Designing a nanobody against the putative acyl-CoA thioesterase YneP

Target, YneP from Bacillales: MLTTESKLRVRYSETDQMSIVHHSEYVKWFEVGRTDYIRELDQTYADIEKAGFYLPVINVNVSYKSPAKYDEFIIIKSSIAEYNGVRIKFFYQAVRESDGEVLAEGSSEHCWTTTAMRPVKLSKAWPELHHILLKNMEE

Starting nanobody, numbered sequentially along its chain: QVQLVESGGGLVQAGGSLRLSCAASGFTVSNSDMYWYRQAPGKEREWVAAIWSDGGSTEYADSVKGRFTISRDNAKNTVYLQMNSLKPEDTAVYYCYVDLNSVYWGQGTQVTVSA

This is the structural model for those sequences.
Amino acid sequence: MLTTESKLRVRYSETDQMSIVHHSEYVKWFEVGRTDYIRELDQTYADIEKAGFYLPVINVNVSYKSPAKYDEFIIIKSSIAEYNGVRIKFFYQAVRESDGEVLAEGSSEHCWTTTAMRPVKLSKAWPELHHILLKNMEE
Amino acid sequence: QVQLVESGGGLVQAGGSLRLSCAASGFTVSNSDMYWYRQAPGKEREWVAAIWSDGGSTEYADSVKGRFTISRDNAKNTVYLQMNSLKPEDTAVYYCYVDLNSVYWGQGTQVTVSA
Repeated sequence: MLTTESKLRVRYSETDQMSIVHHSEYVKWFEVGRTDYIRELDQTYADIEKAGFYLPVINVNVSYKSPAKYDEFIIIKSSIAEYNGVRIKFFYQAVRESDGEVLAEGSSEHCWTTTAMRPVKLSKAWPELHHILLKNMEE
Repeated sequence: QVQLVESGGGLVQAGGSLRLSCAASGFTVSNSDMYWYRQAPGKEREWVAAIWSDGGSTEYADSVKGRFTISRDNAKNTVYLQMNSLKPEDTAVYYCYVDLNSVYWGQGTQVTVSA
């Protein structure tokens, strides 16, 4: 199973007056992790769109464990949690680099579609990417 | 000539069931990805369910998952939508859809779910 790591530095603009990261920033951080994961598969969202597909977000869940603070380094660990050829679910952990503490966990669920937002089965529509996704989920 | 004809719509009370049929001609349903869509008054047409040609795997919109079942009868060249535990929010015109080089829609069948 492939797990990617994305290193982020907490920016001042992401924190409140107590230098604590606003809960909404984790969704943006998970997006960075997902984008880096897809790049590890030699794809970008632009490449996917040029191939005739979208990967819209259906939902995002975040569980907050401990606060992150200004100027900390955060590692976003990203992996595929579930994939059935039509829907794909990513799992994320936000981890403080300095001590390895898990700060948040989350997931996002997506559906493979045409650019007209019609759901597609990737095993038929884009077999090469389908097999890459299955392989990286199993190992 | 490709043709899709829906039937089985009607008026039903909340909690009830209906089964929609989509009789297809001009192509073989088992060789095609088949879809159900619906359009509620004042809303855009939305996807409901799909059955794929790859041995009949299925997928559902979250709003209907667990309540609706798409299926097909290859001998009758017909696709079905079994709708259980119906809610007023399921009120819509239901359409059968296929993409075969051109997009084909059926005429639609009205489903009305009363409180």

All structures and outcomes here come from computed predictions, not from measurements.

1. Q: The starting nanobody is the first template, the best design so far. Its G55, in CDR2, has no steady contact with the target. If G55D were made, would predicted binding suffer?
A: No, it is predicted to improve, and G55D joins the template. D55 forms a salt bridge with target K121, while binder D54 takes over from D33 in packing against target K124. A second carboxylate beside D54 probably helps balance the charge of K121.

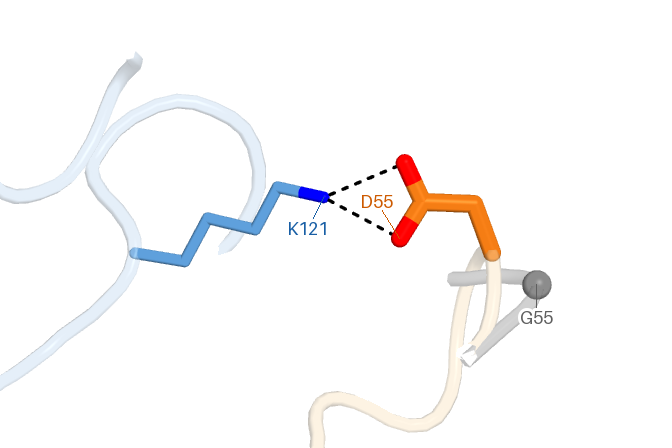
G55D beside target K121, with the old side chain gray, the new one orange and target residues blue. Here and below, any dashes link polar atoms that lie close in one sampled model; the description keeps to bonds found in a majority of the models.

2. Q: Binder W52 in CDR2 rests against target V86, V120 and K121, and Y97 in CDR3 packs against and hydrogen-bonds to target R118. Would the W52K+Y97L variant lose grip on the target?
A: Yes, its predicted grip loosens sharply. No reliable binding pose emerges. Removing two aromatic rings probably costs much of the packing, and K52 brings positive charge near a target lysine, but the two changes cannot be judged separately.

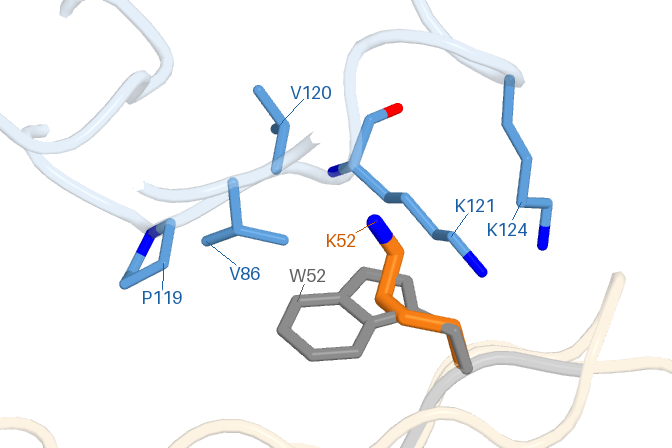
W52K laid onto the template's pose, with target V86, P119, V120, K121 and K124.

3. Q: Binder Y35 in CDR1 lies against target R118 and hydrogen-bonds to the backbone of target P119. Binder Y97 also holds R118. What is the net effect of Y35R+Y97R on binding?
A: A large predicted loss. The nanobody can no longer be placed with confidence. Two arginines set around a target arginine would be expected to repel it, whereas tyrosine rings offer it a favorable surface.

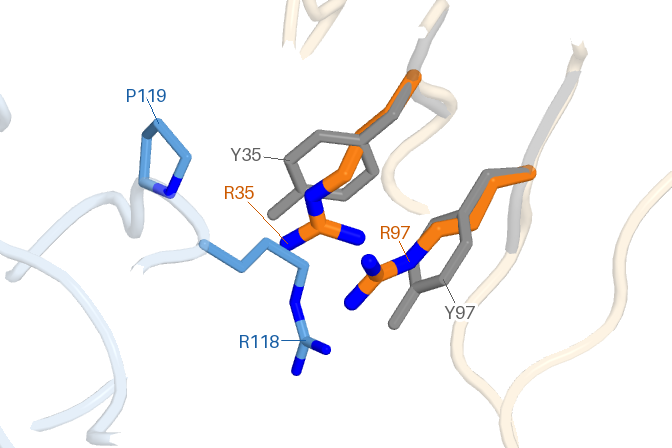
Y35R+Y97R laid onto the template's pose, with target R118 and P119.

4. Q: Binder S57 in CDR2 hydrogen-bonds to target K121, and D99 in CDR3 packs and forms a salt bridge with target R118. Is S57T+D99S a stronger or weaker binder than the template?
A: Weaker, as modelled. T57 keeps the hydrogen bond, but S99 only grazes R118. Binder D54 also stops packing against K121, and binder D62 comes near the like-charged target E109. The lost salt bridge is the likeliest cause, although neither change is tested alone.

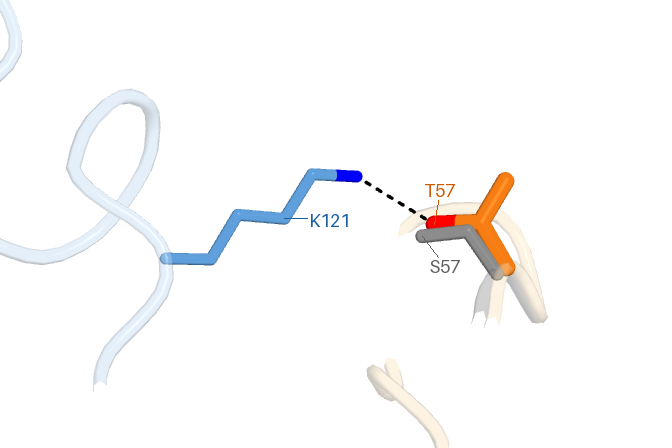
S57T beside target K121.

5. Q: Binder D55 pairs with target K121, while V103 in CDR3 makes no lasting target contact. If D55G+V103F were made, would binding suffer?
A: Yes, predicted binding suffers badly. No dependable pose is found. Restoring glycine removes a salt bridge, but the starting design has a defined interface with G55, so the bulky F103 may contribute too. The known contacts do not show how.

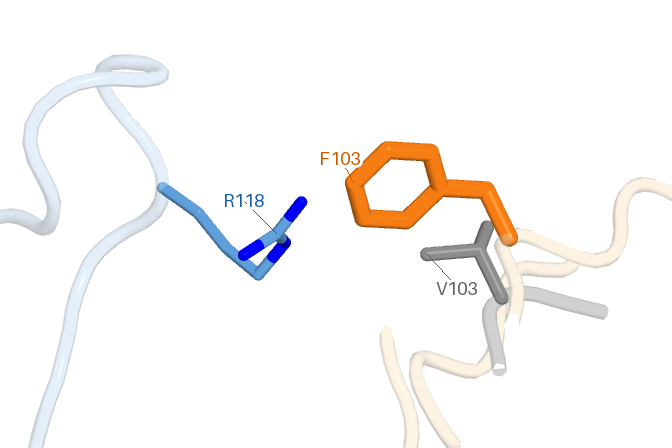
V103F shown with target R118.

6. Q: Binder Y97 offers target R118 both packing and a hydrogen bond. Would the Y97K variant lose grip on the target?
A: Yes, its modelled grip loosens greatly. This single change is enough to leave the binding pose uncertain. Lysine lacks the ring and places a positive charge beside the arginine, so lost packing and repulsion are both plausible causes.

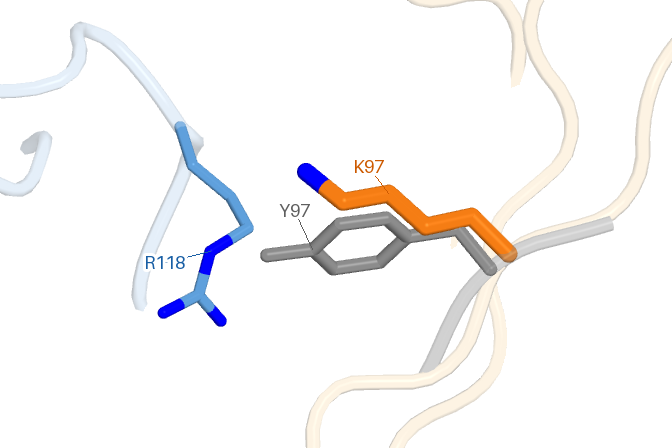
Y97K beside target R118.

7. Q: Binder D33 in CDR1 forms a salt bridge with K124, on a target helix. What is the net effect on binding when the template receives D33Y?
A: A large computed loss. There is no trustworthy pose from which to read new contacts. Tyrosine cannot replace the charge pairing, and its ring may be too large for the space that aspartate occupies.

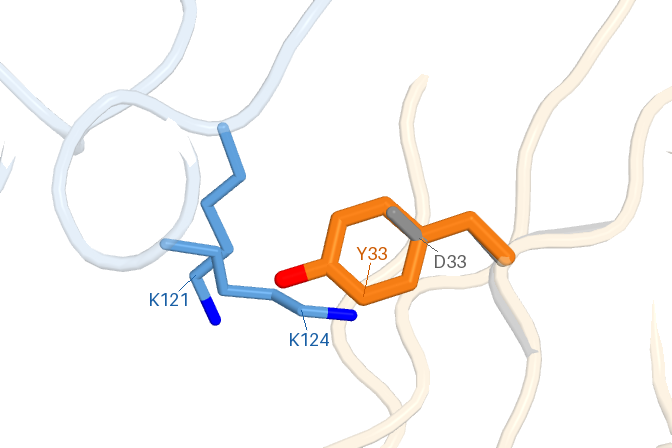
D33Y laid onto the template's pose, with target K121 and K124.

8. Q: Binder Y35 touches target R118 and hydrogen-bonds to the P119 backbone, while binder S53 in CDR2 hydrogen-bonds to target K124. Is Y35F+S53A a stronger or weaker binder than the template?
A: It is predicted to be weaker. F35 still lies against R118 but loses the backbone bond, and A53 scarcely reaches K124. Binder Y97 loses its hydrogen bond to R118, D54 loses its packing with target K121, and D62 approaches the acidic target E109. Each change removes a hydroxyl, suggesting that one or both of these groups help hold the interface.

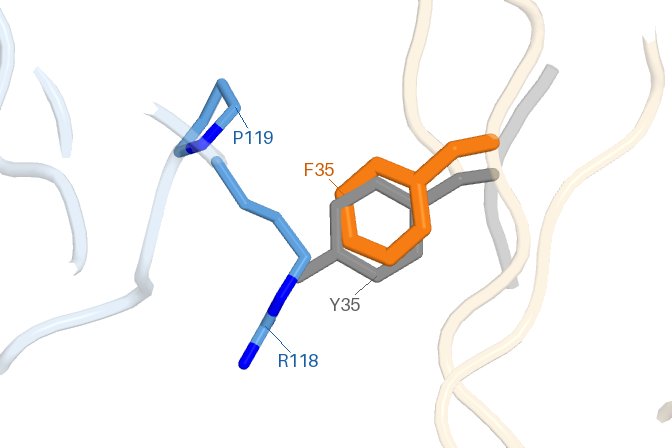
Y35F beside target R118 and P119.

9. Q: Binder D33 pairs with target K124, and Y97 packs and hydrogen-bonds with target R118. If D33S+Y97H were made, would binding suffer?
A: Yes, it is expected to suffer. S33 has no steady target contact, and H97 keeps the packing without the hydrogen bond. A new hydrogen bond from binder D54 to target S123 does not make up the difference. The setback is smaller than with D33Y or Y97K, perhaps because serine adds no bulk and histidine retains a ring.

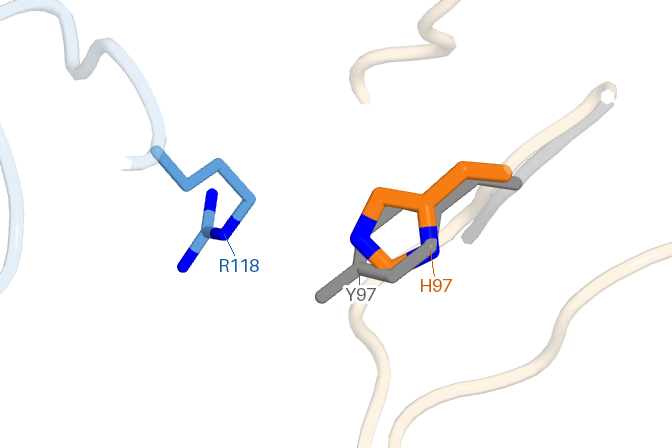
Y97H beside target R118.

10. Q: Binder Y97 and D99 both lie against target R118, one adding a hydrogen bond and the other a salt bridge. Would the Y97W+D99Y variant lose grip on the target?
A: Yes, its predicted grip is far looser. No convincing complex is modelled. R118 loses its acidic partner, and two enlarged side chains may crowd it, so simply adding aromatic surface here does not appear to help.

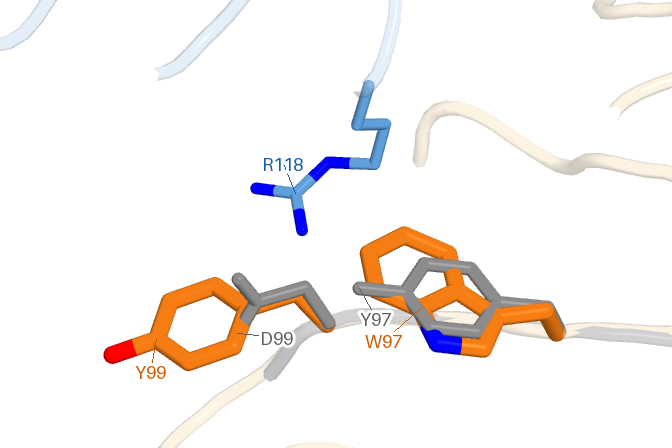
Y97W+D99Y laid onto the template's pose, with target R118.

11. Q: Binder S53 hydrogen-bonds to target K124. What is the net effect of S53D on binding?
A: Essentially none is predicted, and the template keeps S53. D53 turns the hydrogen bond into a salt bridge. Because K124 already pairs with binder D33, another carboxylate may gain only about as much as it costs to shed water and sit among acidic neighbors.

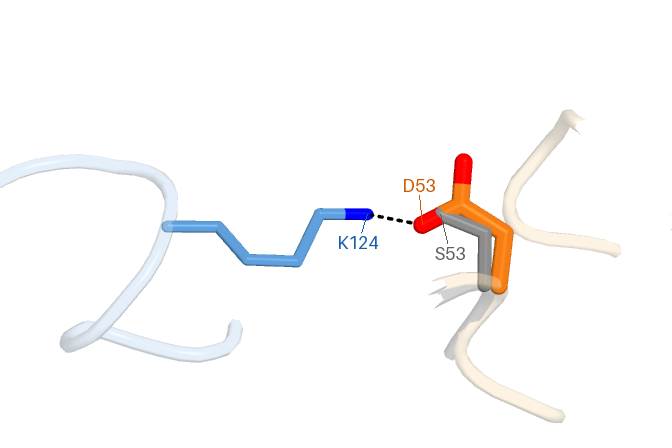
S53D beside target K124.

12. Q: Binder D55 pairs with target K121. Binder E59, also in CDR2, hydrogen-bonds to target N84, packs against V86 and R87, and forms a salt bridge with R87. Is D55A+E59Y a stronger or weaker binder than the template?
A: Far weaker, by prediction. Its placement on the target is unresolved. Removing two carboxylates probably undoes charge pairing at both K121 and R87, though the share due to each change is unknown.

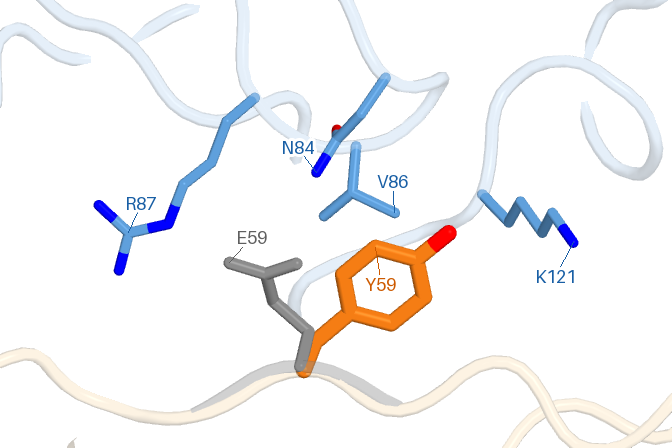
E59Y laid onto the template's pose, with target N84, V86, R87 and K121.

13. Q: Binder S53 and S57 hydrogen-bond to target K124 and K121, respectively. If S53N+S57Q were made, would binding suffer?
A: No, computed binding improves, and both changes enter the template. Both hydrogen bonds survive, and Q57 also packs against K121 and bonds to the backbone of target N84. Binder D54 and E59 lose packing with target K121 and R87, respectively, and binder D62 nears the like-charged target E109. Glutamine's longer reach may outweigh these costs, but N53 could contribute as well.

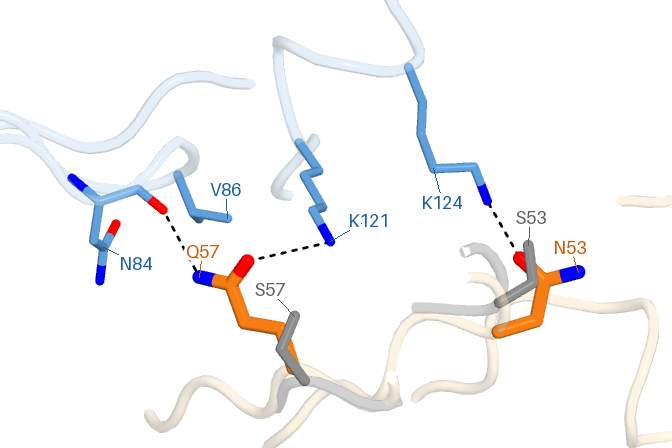
S53N+S57Q with target N84, V86, K121 and K124.

14. Q: Neither binder M34 in CDR1 nor V103 in CDR3 touches the target consistently. Would the M34S+V103D variant lose grip on the target?
A: No, its predicted grip tightens, and the template takes both changes. Neither new residue makes a steady contact. Elsewhere, binder Y35 gains packing with target P119 and D99 with target R118, while Q57 loses its hydrogen bond to target K121. Direct contacts do not explain the gain. The loops may settle differently, or extra negative charge may suit this basic site.

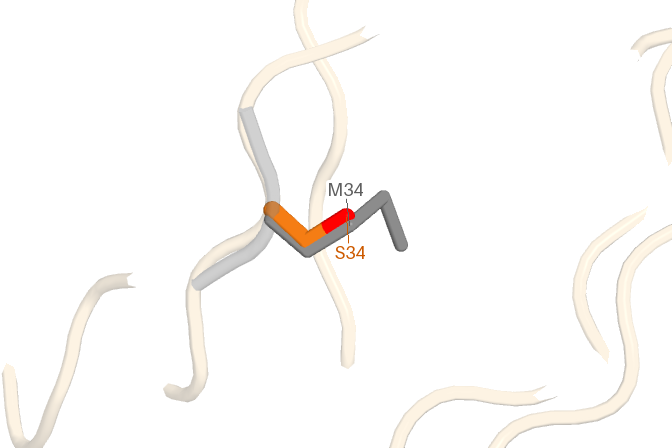
M34S, with no target residue close enough to be drawn.

15. Q: Binder E59 now hydrogen-bonds to target N84, rests against V86 and forms a salt bridge with R87. What is the net effect of E59K on binding?
A: A large predicted loss. No credible pose remains. Reversing the charge probably turns attraction to R87 into repulsion, and this lone change shows that the position is sensitive even with binder D55 intact.

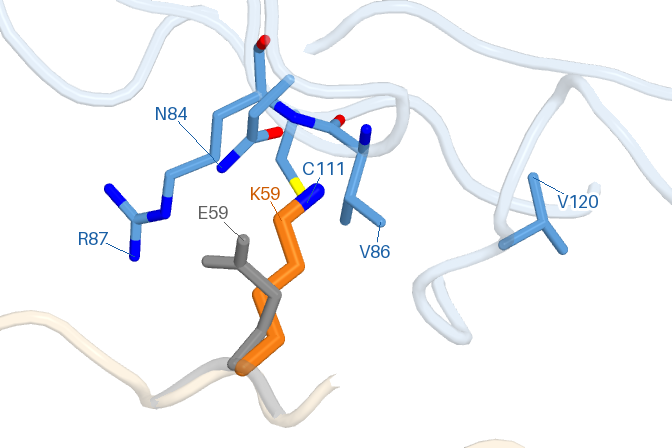
E59K laid onto the template's pose, with target N84, V86, R87, C111 and V120.

16. Q: Binder D33 still pairs with target K124, while Y97 now meets target R118 through packing alone. Is D33Y+Y97I a stronger or weaker binder than the template?
A: Much weaker, as computed. The binding geometry is too uncertain to interpret. D33Y alone causes a large predicted loss on an earlier template and may suffice here, so the cost of exchanging the flat ring at 97 for branched isoleucine is unknown.

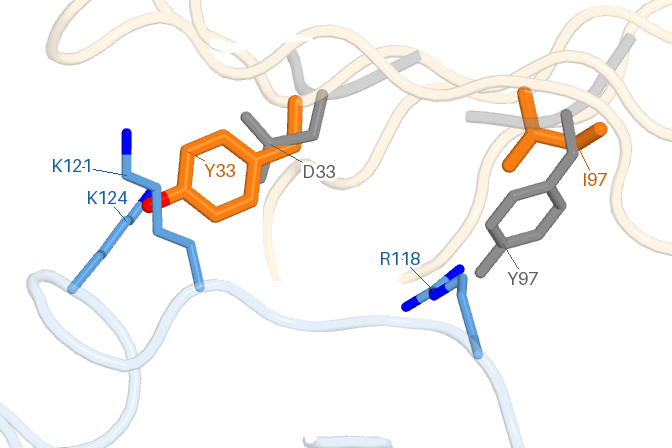
D33Y+Y97I with target R118, K121 and K124.

17. Q: Binder Y35 now packs against target R118 and P119, hydrogen-bonding to the former and to the backbone of the latter. Binder E59 engages target N84, V86 and R87. If Y35F+E59Y were made, would binding suffer?
A: Yes, modelled binding suffers severely. The nanobody finds no well-defined position. The missing hydroxyl at 35 and carboxylate at 59 probably weaken two parts of the interface at once, though neither change is ever tested alone.

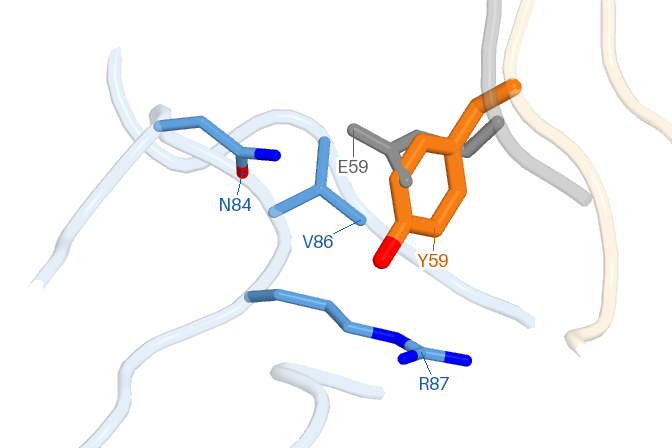
E59Y with target N84, V86 and R87.

The best design is variant 14, which carries M34S+S53N+G55D+S57Q+V103D. It has a confidently modelled interface and is predicted to bind far better than the starting nanobody.

Final nanobody: QVQLVESGGGLVQAGGSLRLSCAASGFTVSNSDSYWYRQAPGKEREWVAAIWNDDGQTEYADSVKGRFTISRDNAKNTVYLQMNSLKPEDTAVYYCYVDLNSDYWGQGTQVTVSA

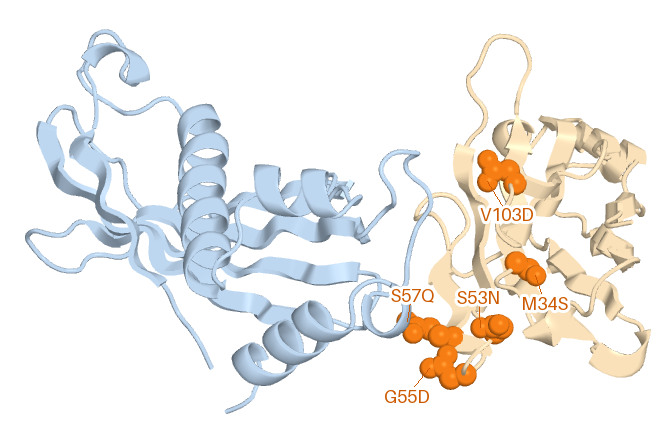
The final complex, with the target pale blue, the binder pale orange and side chains that differ from the start as orange spheres.

The predictions favor a binder that meets YneP's basic residues with acidic ones: D33 for target K124, D54 and D55 for target K121, E59 and framework D62 for target R87, and D99 for target R118. They also favor aromatic side chains along the target loop from R118 to K121, supplied by binder Y35, W47, W52 and Y97, with the Y35 hydroxyl reaching the target backbone. The amides N53 and Q57 are favored as a pair, as are S34 and D103, which seem to act indirectly.

The predictions argue against positive charge at binder positions 59 and 97, against replacing interface carboxylates with bulky rings, and against removing the hydroxyls at 35 and 53 together. More negative charge is not automatically useful, since at position 53 a neutral hydrogen-bonding side chain is predicted to serve about as well as an acid.